Tuning a minibinder against a Sphingomonas ANTAR domain-containing protein

The target, possibly a single domain of this protein: MAGQCDEPLDDRGTEAATPLSTGTVSILSKADRLRDRAARLRSEAVNCVAIAVRERDQDHAARLIDEAVTLTRRSAELLAKK

The starting minibinder, 93 residues long: NNLSPEEREEAMLEIMLKVAIKAQELARRFVREKNDDKEEFRRELREIVVEEVEADERVPISEVDEMLDQLHEKFWRMMKRYRRREEEKARAQ

Backbone model:
Amino acid sequence: MAGQCDEPLDDRGTEAATPLSTGTVSILSKADRLRDRAARLRSEAVNCVAIAVRERDQDHAARLIDEAVTLTRRSAELLAKK
Amino acid sequence: NNLSPEEREEAMLEIMLKVAIKAQELARRFVREKNDDKEEFRRELREIVVEEVEADERVPISEVDEMLDQLHEKFWRMMKRYRRREEEKARAQ
């Protein structure tokens, strides 16, 4: 799952994943899945900050920053459950 | 300066996220204490930015004030949003 804040989906080049990659995902441990989800949340948080710093509407930027902090805390919570 | 422009931007964003975490706590403290002094908020935010820039070491201290300029109004607005939420909760009770 691609959890990006503002990126439109373009799957033409990205969908060429190998079958081995798919099989590998099916055998991941719970800890590996939590780690991967936590990493995606952290990446999304950084992306929210990137958008917020360029945002001219300061109230919207504040909401994006608040979301980034929320995502980061959720990521940390997932890593703590390992 | 040892970073490419892309590496510097990435480091800046990572620092800003760390600042945002501490700035949220600062904002909540200002709401609890009913402190509406914007200049004091900016001064304390600057201390957070200095702390995080120094801890990261990838970004020179000269970037502190530019980063503060980009962030201070946004975090002040975040504090004001939190205050409005607390006032709304008080009226609903």
């Amino acid at each position: 799952m691609a959890g990006q804040c503002d990126e439109p989906l373009d799957d033409r080049g990205t969908e060429a994943a190998t079958p081995l990659s798919t099989g590998t995902v099916s055998i991941l441990s719970k800890a590996d899945r939590l780690r991967d989800r936590a990493a995606r949340l952290r990446s999304e948080a950084v992306n929210c900050v990137a958008i917020a710093v360029r945002e001219r509407d300061q109230d919207h930027a504040a909401r994006l920053i608040d979301e980034a902090v929320t995502l980061t805390r959720r990521s940390a919570e997932l890593l703590a459950k390992k | 300066n040892n970073l490419s422009p892309e590496e510097r931007e990435e480091a800046m964003l990572e620092i800003m996220l760390k600042v945002a975490i501490k700035a949220q706590e600062l904002a909540r403290r200002f709401v609890r204490e009913k402190n509406d002094d914007k200049e004091e908020f900016r001064r304390e935010l600057r201390e957070i930015v200095v702390e995080e820039v120094e801890a990261d070491e990838r970004v020179p201290i000269s970037e502190v004030d530019e980063m503060l300029d980009q962030l201070h109004e946004k975090f002040w607005r975040m504090m004001k949003r939190y205050r409005r939420r607390e006032e709304e909760k008080a009226r609903a009770q």

The target's site is mostly helical, with a hydrophobic patch that includes Val46, Val49, Val53, Ile65 and Val69, bordered by Gln58, Asp59, Arg63, Asp66 and Arg73. The binder meets it with helices 1 and 3.

All structures and effects here are computed rather than measured, with each outcome resting on how a modelled interface is rated. Every substitution is in the binder, and each variant is compared with the working design, the best one so far.

Arg28, on helix 1, sits near the like charge of target Arg73. Does serine in place of Arg28 compromise binding?

Prediction: No, binding is about the same. Serine makes no lasting target contact, and the repulsion it removes is probably minor.

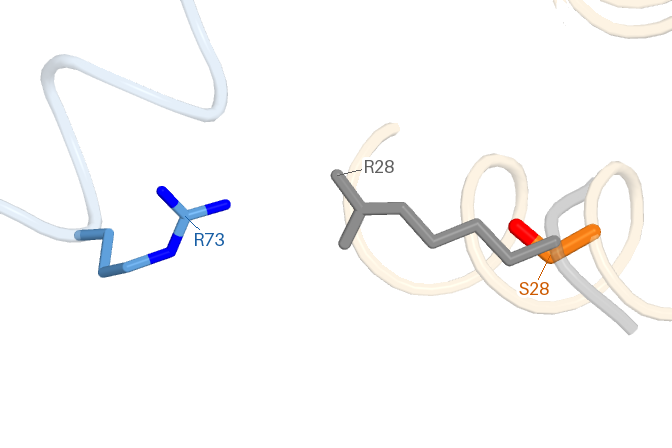
Serine in place of Arg28 near target Arg73, with the old side chain gray, the new one orange and the target residue blue. Dashes in these pictures mark polar contacts in a single prediction; the description keeps to bonds found in a majority of the models.

On helix 3, Glu73 rests against target Gln58, while Lys74 hydrogen-bonds to that glutamine and lies against target Ala52, Val53, Ala61 and Ile65. Phenylalanine in place of Glu73, with arginine in place of Lys74: gain, loss or wash?

Prediction: A wash. Phenylalanine still meets target Gln58, and arginine hydrogen-bonds to the target backbone at Ala52, Val53 and Glu55. New contacts may offset lost ones.

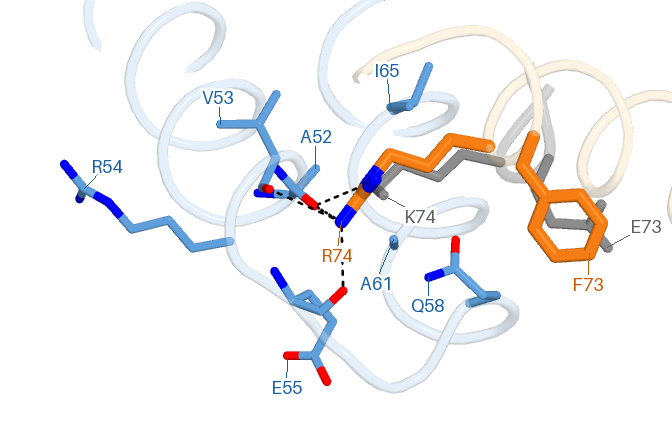
Phenylalanine in place of Glu73 and arginine in place of Lys74, with target Ala52, Val53, Glu55 and Gln58.

Met16, on helix 1, touches target Val49 and Val53. Is isoleucine in place of Met16 expected to strengthen or weaken binding?

Prediction: Strengthen it, and Ile16 enters the working design. Isoleucine touches only target Val49, while binder Arg85 gains a salt bridge to target Asp66. A less flexible side chain may cost less to hold in place.

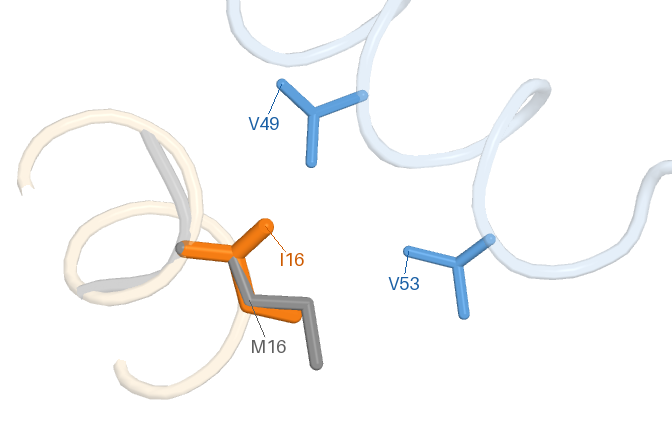
Isoleucine in place of Met16, with target Val49 and Val53.

Ala20, one turn along, grazes target Ile65 and Val69. With glycine in place of Ala20, is binding up, down or flat?

Prediction: Down. Glycine brushes only target Val69. Losing the methyl group probably loosens the packing and makes the helix less stable.

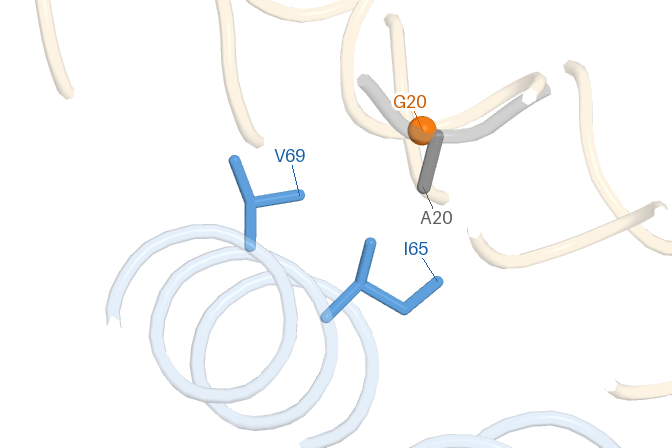
Glycine in place of Ala20, with target Ile65 and Val69.

Arg77, on helix 3, touches target Gln58 and forms a salt bridge with target Asp59. Does threonine in place of Arg77 compromise binding?

Prediction: No, binding holds. Threonine meets target Gln58 and Ala62, while binder Arg81 and Arg84 pair with target Asp59, possibly compensating.

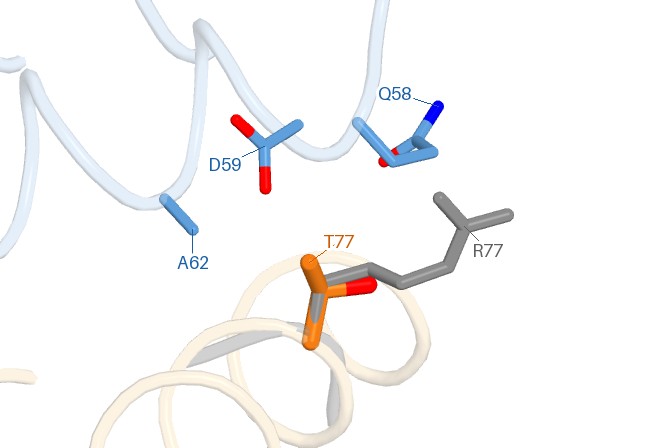
Threonine in place of Arg77, with target Gln58, Asp59 and Ala62.

Glu10, early in helix 1, only just reaches target Val46. Is arginine in place of Glu10 a gain, a loss or a wash?

Prediction: A wash. Arginine lies more fully against that valine, but charge seems to matter little here.

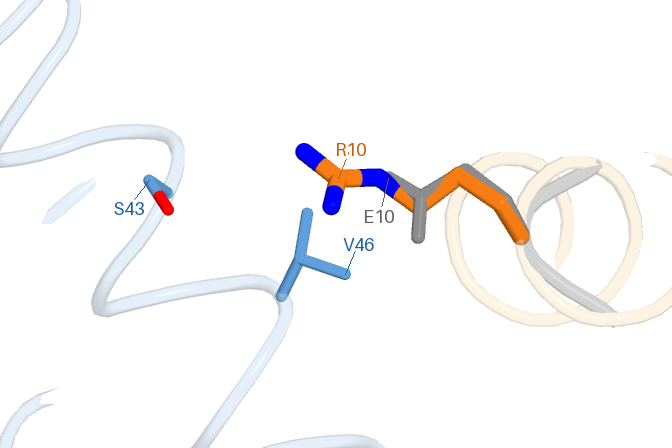
Arginine in place of Glu10, with target Ser43 and Val46.

Leu13, on helix 1, nestles among target Val46, Val49 and Ala50. Would tryptophan in place of Leu13 strengthen or weaken binding?

Prediction: Weaken it greatly. Tryptophan trades target Val46 for Val53, and binder Leu17, Ile21 and Gln24 lose contacts. The bulky double ring probably shifts the helix.

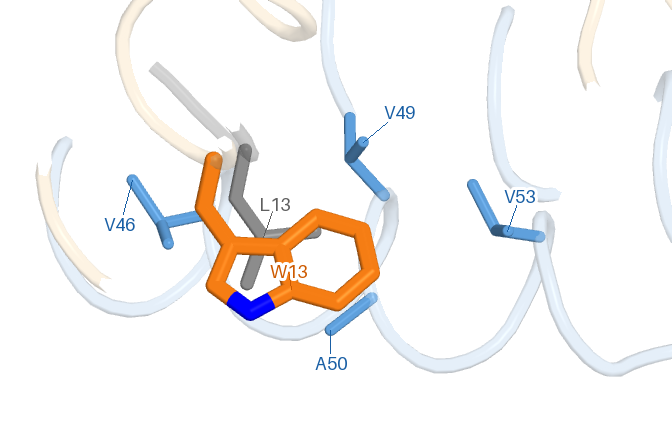
Tryptophan in place of Leu13, with target Val46, Val49, Ala50 and Val53.

Lys18, also on helix 1, has no stable partner on the target. Up, down or flat with arginine in place of Lys18?

Prediction: Flat. Arginine keeps the charge and finds no stable partner either, which likely explains the result.

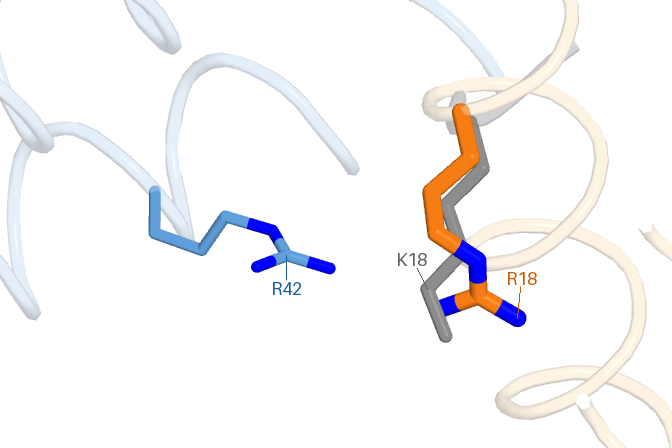
Arginine in place of Lys18, with target Arg42.

Ile21, on helix 1, touches target Val69 and Thr72, and Lys74 links the hydrophobic patch to target Gln58. Does valine in place of Ile21, with phenylalanine in place of Lys74, compromise binding?

Prediction: Yes, severely. Valine keeps the same partners, but phenylalanine loses target Ala52, Val53 and Gln58, settling against Ala61, Ala62 and Ile65. This casts suspicion on the ring, though the variant isolates neither substitution.

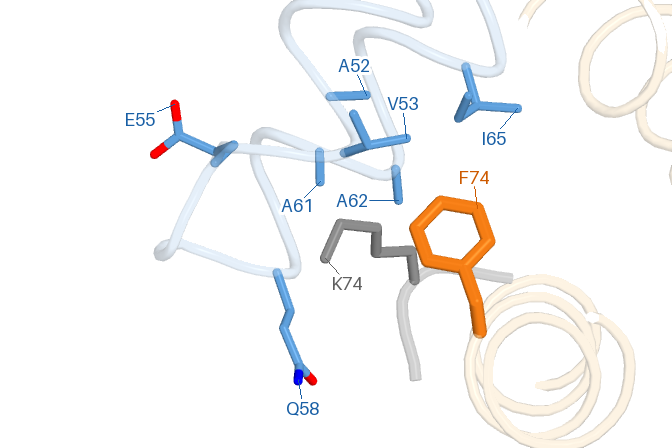
Phenylalanine in place of Lys74, with target Ala52, Val53, Gln58, Ala61, Ala62 and Ile65.

Phe75, on helix 3, leans on target Ile65, and Ile21 on target Val69 and Thr72. Valine in place of Ile21, with methionine in place of Phe75: gain, loss or wash?

Prediction: A gain, and both substitutions join the working design. Valine keeps only target Thr72, methionine keeps target Ile65, and binder Glu25 gains a salt bridge to target Arg73. The slimmer pair may let the helices settle better, but neither can be credited alone.

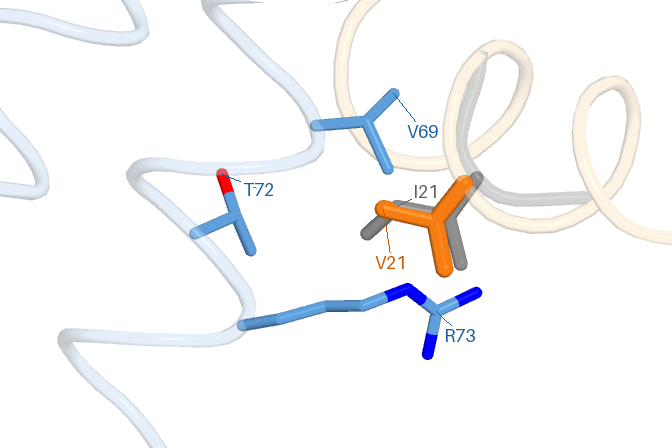
Valine in place of Ile21, with target Val69, Thr72 and Arg73.

Met78, on helix 3, touches target Ile65 and Asp66, a turn from where Lys74 bonds to target Gln58. Should phenylalanine in place of Lys74, with serine in place of Met78, strengthen or weaken binding?

Prediction: Neither. The ring meets target Ala61, Ala62 and Ile65. Serine hydrogen-bonds to target Asp66, and binder Gln70 to the backbone of target Val53, perhaps making up for the lost contacts.

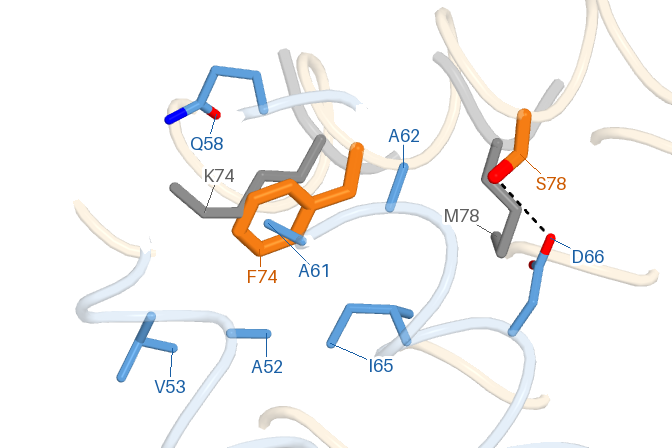
Phenylalanine in place of Lys74 and serine in place of Met78, with target Gln58, Ala61, Ile65 and Asp66.

Lys74 spans target Ala52, Val53, Gln58, Ala61 and Ile65. With only phenylalanine in place of Lys74, is binding up, down or flat?

Prediction: Down. The ring retains just target Ala61 and Ile65, and the hydrogen bond disappears. A long, flexible chain seems to suit this spot better.

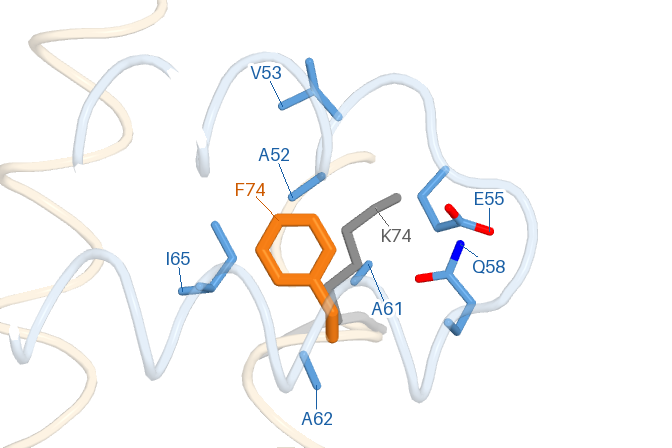
Phenylalanine in place of Lys74, with target Ala52, Val53, Gln58, Ala61 and Ile65.

On helix 1, Leu13 contacts target Val46, Val49 and Ala50, and Leu17 contacts target Ala45, Val49 and Ala68. Does phenylalanine in place of Leu13, with isoleucine in place of Leu17, compromise binding?

Prediction: No, binding is intact. Phenylalanine keeps the same partners, and isoleucine meets target Ala45, Val46, Val49 and Thr72. In this pairing, a single ring apparently fits where tryptophan does not.

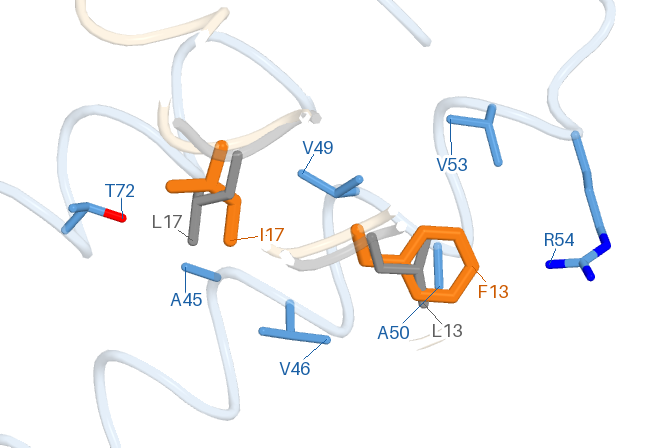
Phenylalanine in place of Leu13 and isoleucine in place of Leu17, with target Ala45, Val46, Val49, Ala50 and Thr72.

On helix 3, Glu73 touches target Gln58, and Arg85 pairs with target Asp66. Glutamine in place of Glu73, with tyrosine in place of Arg85: gain, loss or wash?

Prediction: A wash. Glutamine keeps its contact, tyrosine holds none, and binder Lys74 moves its hydrogen bond to the backbone of target Glu55. The lost salt bridge appears dispensable.

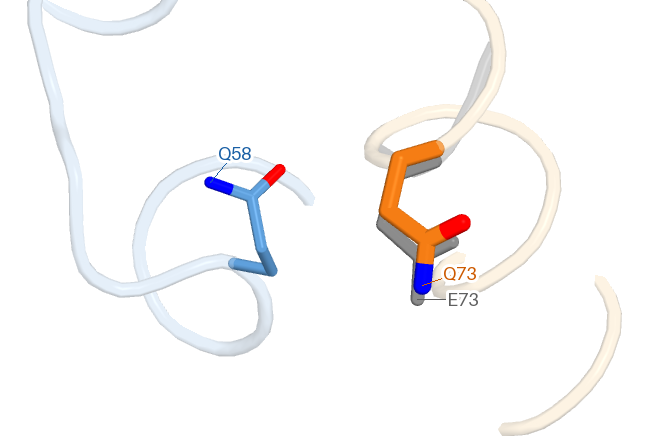
Glutamine in place of Glu73, with target Gln58.

Tyr82, on helix 3, presses against target Asp66 and hydrogen-bonds to it, as Lys74 does with target Gln58. Would phenylalanine in place of Lys74, with asparagine in place of Tyr82, strengthen or weaken binding?

Prediction: Weaken it greatly. Phenylalanine keeps the lysine's packing partners without the hydrogen bond, and asparagine loses hold of the target. The drop exceeds that for phenylalanine alone, suggesting that Tyr82 matters.

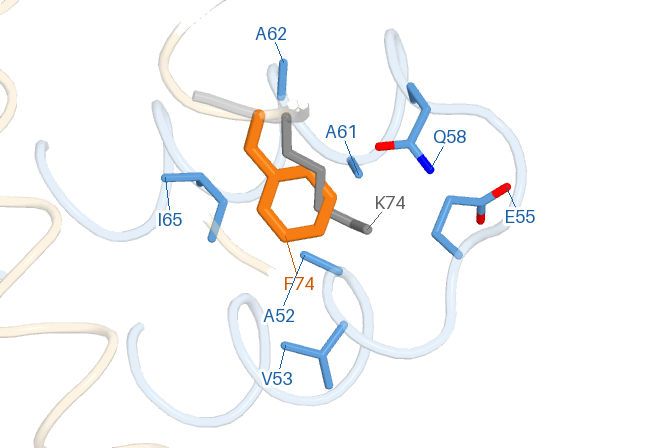
Phenylalanine in place of Lys74, with target Ala52, Val53, Gln58, Ala61 and Ile65.

Arg81, on helix 3, lies against target Arg63 despite their like charges. Up, down or flat with tryptophan in place of Arg81?

Prediction: Flat. Tryptophan covers target Arg63 and Asp66, but binder Lys74 and Arg77 lose some packing, possibly cancelling any benefit.

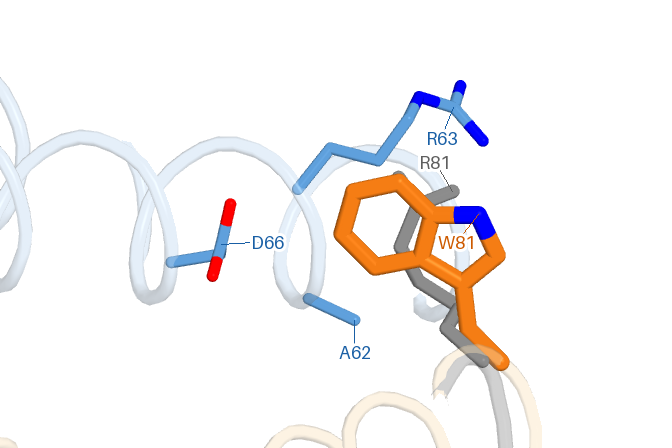
Tryptophan in place of Arg81, with target Ala62, Arg63 and Asp66.

Met75 touches target Ile65, and Lys74 reaches across the patch to target Gln58. Does methionine in place of Lys74, with leucine in place of Met75, compromise binding?

Prediction: No, it stays about level. Leucine keeps target Ile65. Methionine meets target Ala52, Ala61 and Ile65, and its backbone hydrogen-bonds to target Gln58. Flexibility may matter more than charge at binder position 74.

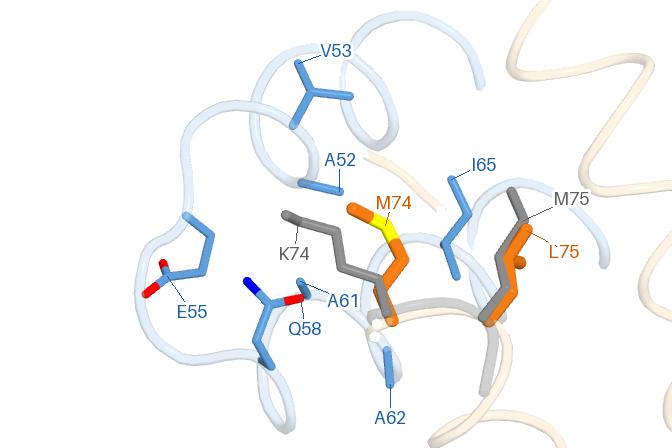
Methionine in place of Lys74 and leucine in place of Met75, with target Ala52, Gln58, Ala61 and Ile65.

Met78 rests on target Ile65 and Asp66. On its own, is serine in place of Met78 a gain, a loss or a wash?

Prediction: A wash. Serine hydrogen-bonds to target Asp66, which may balance the packing lost around target Ile65.

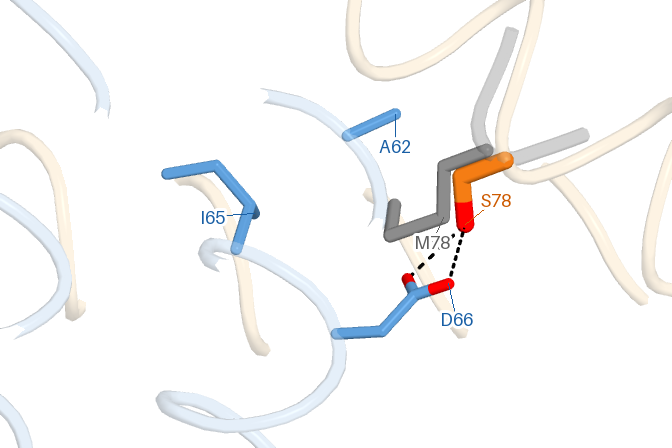
Serine in place of Met78, with target Ala62, Ile65 and Asp66.

Arg77 lies along target Gln58 and Asp59, forming a salt bridge with the latter. Should lysine in place of Arg77 strengthen or weaken binding?

Prediction: Neither. Lysine only skims target Gln58, Asp59 and Ala62. As with threonine, a salt bridge from this position seems optional.

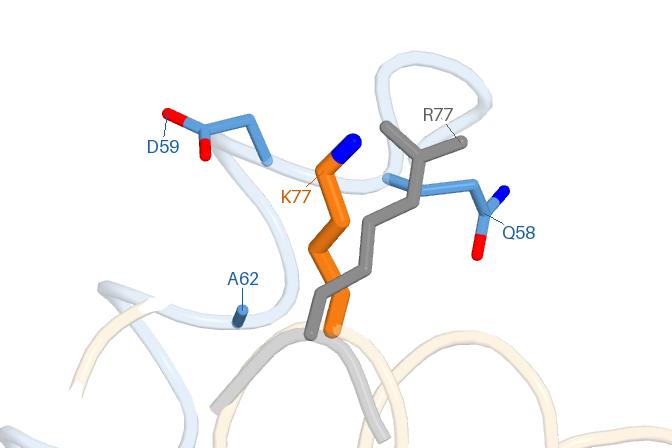
Lysine in place of Arg77, with target Gln58, Asp59 and Ala62.

The best design overall carries isoleucine in place of Met16, valine in place of Ile21 and methionine in place of Phe75. It is predicted to bind better than the start, and its interface is modelled with confidence.

Its sequence: NNLSPEEREEAMLEIILKVAVKAQELARRFVREKNDDKEEFRRELREIVVEEVEADERVPISEVDEMLDQLHEKMWRMMKRYRRREEEKARAQ

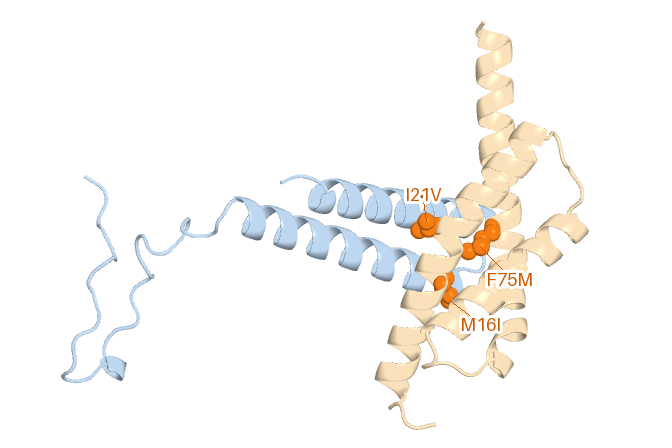
The whole final complex, with the target pale blue, the binder pale orange and the side chains that differ from the start as orange spheres.

On binder helix 1, the predictions favor moderately sized hydrophobic side chains: Leu13, Ile16 and Leu17 around target Val49, and Val21 against target Thr72. Beside them, binder Gln24 and Glu25 offer polar partners to target Arg73. On helix 3, they favor a long, flexible residue at position 74, Met75 against target Ile65 (with Val21 also present), and probably Tyr82 at target Asp66. Binder positions 10, 18, 28, 73, 77, 78, 81 and 85 tolerate the substitutions tried, without a clear gain.

The predictions argue against tryptophan at binder position 13, glycine in place of Ala20, and phenylalanine at position 74, which breaks even only alongside Ser78. Overall, they favor a close fit to the hydrophobic patch over added bulk.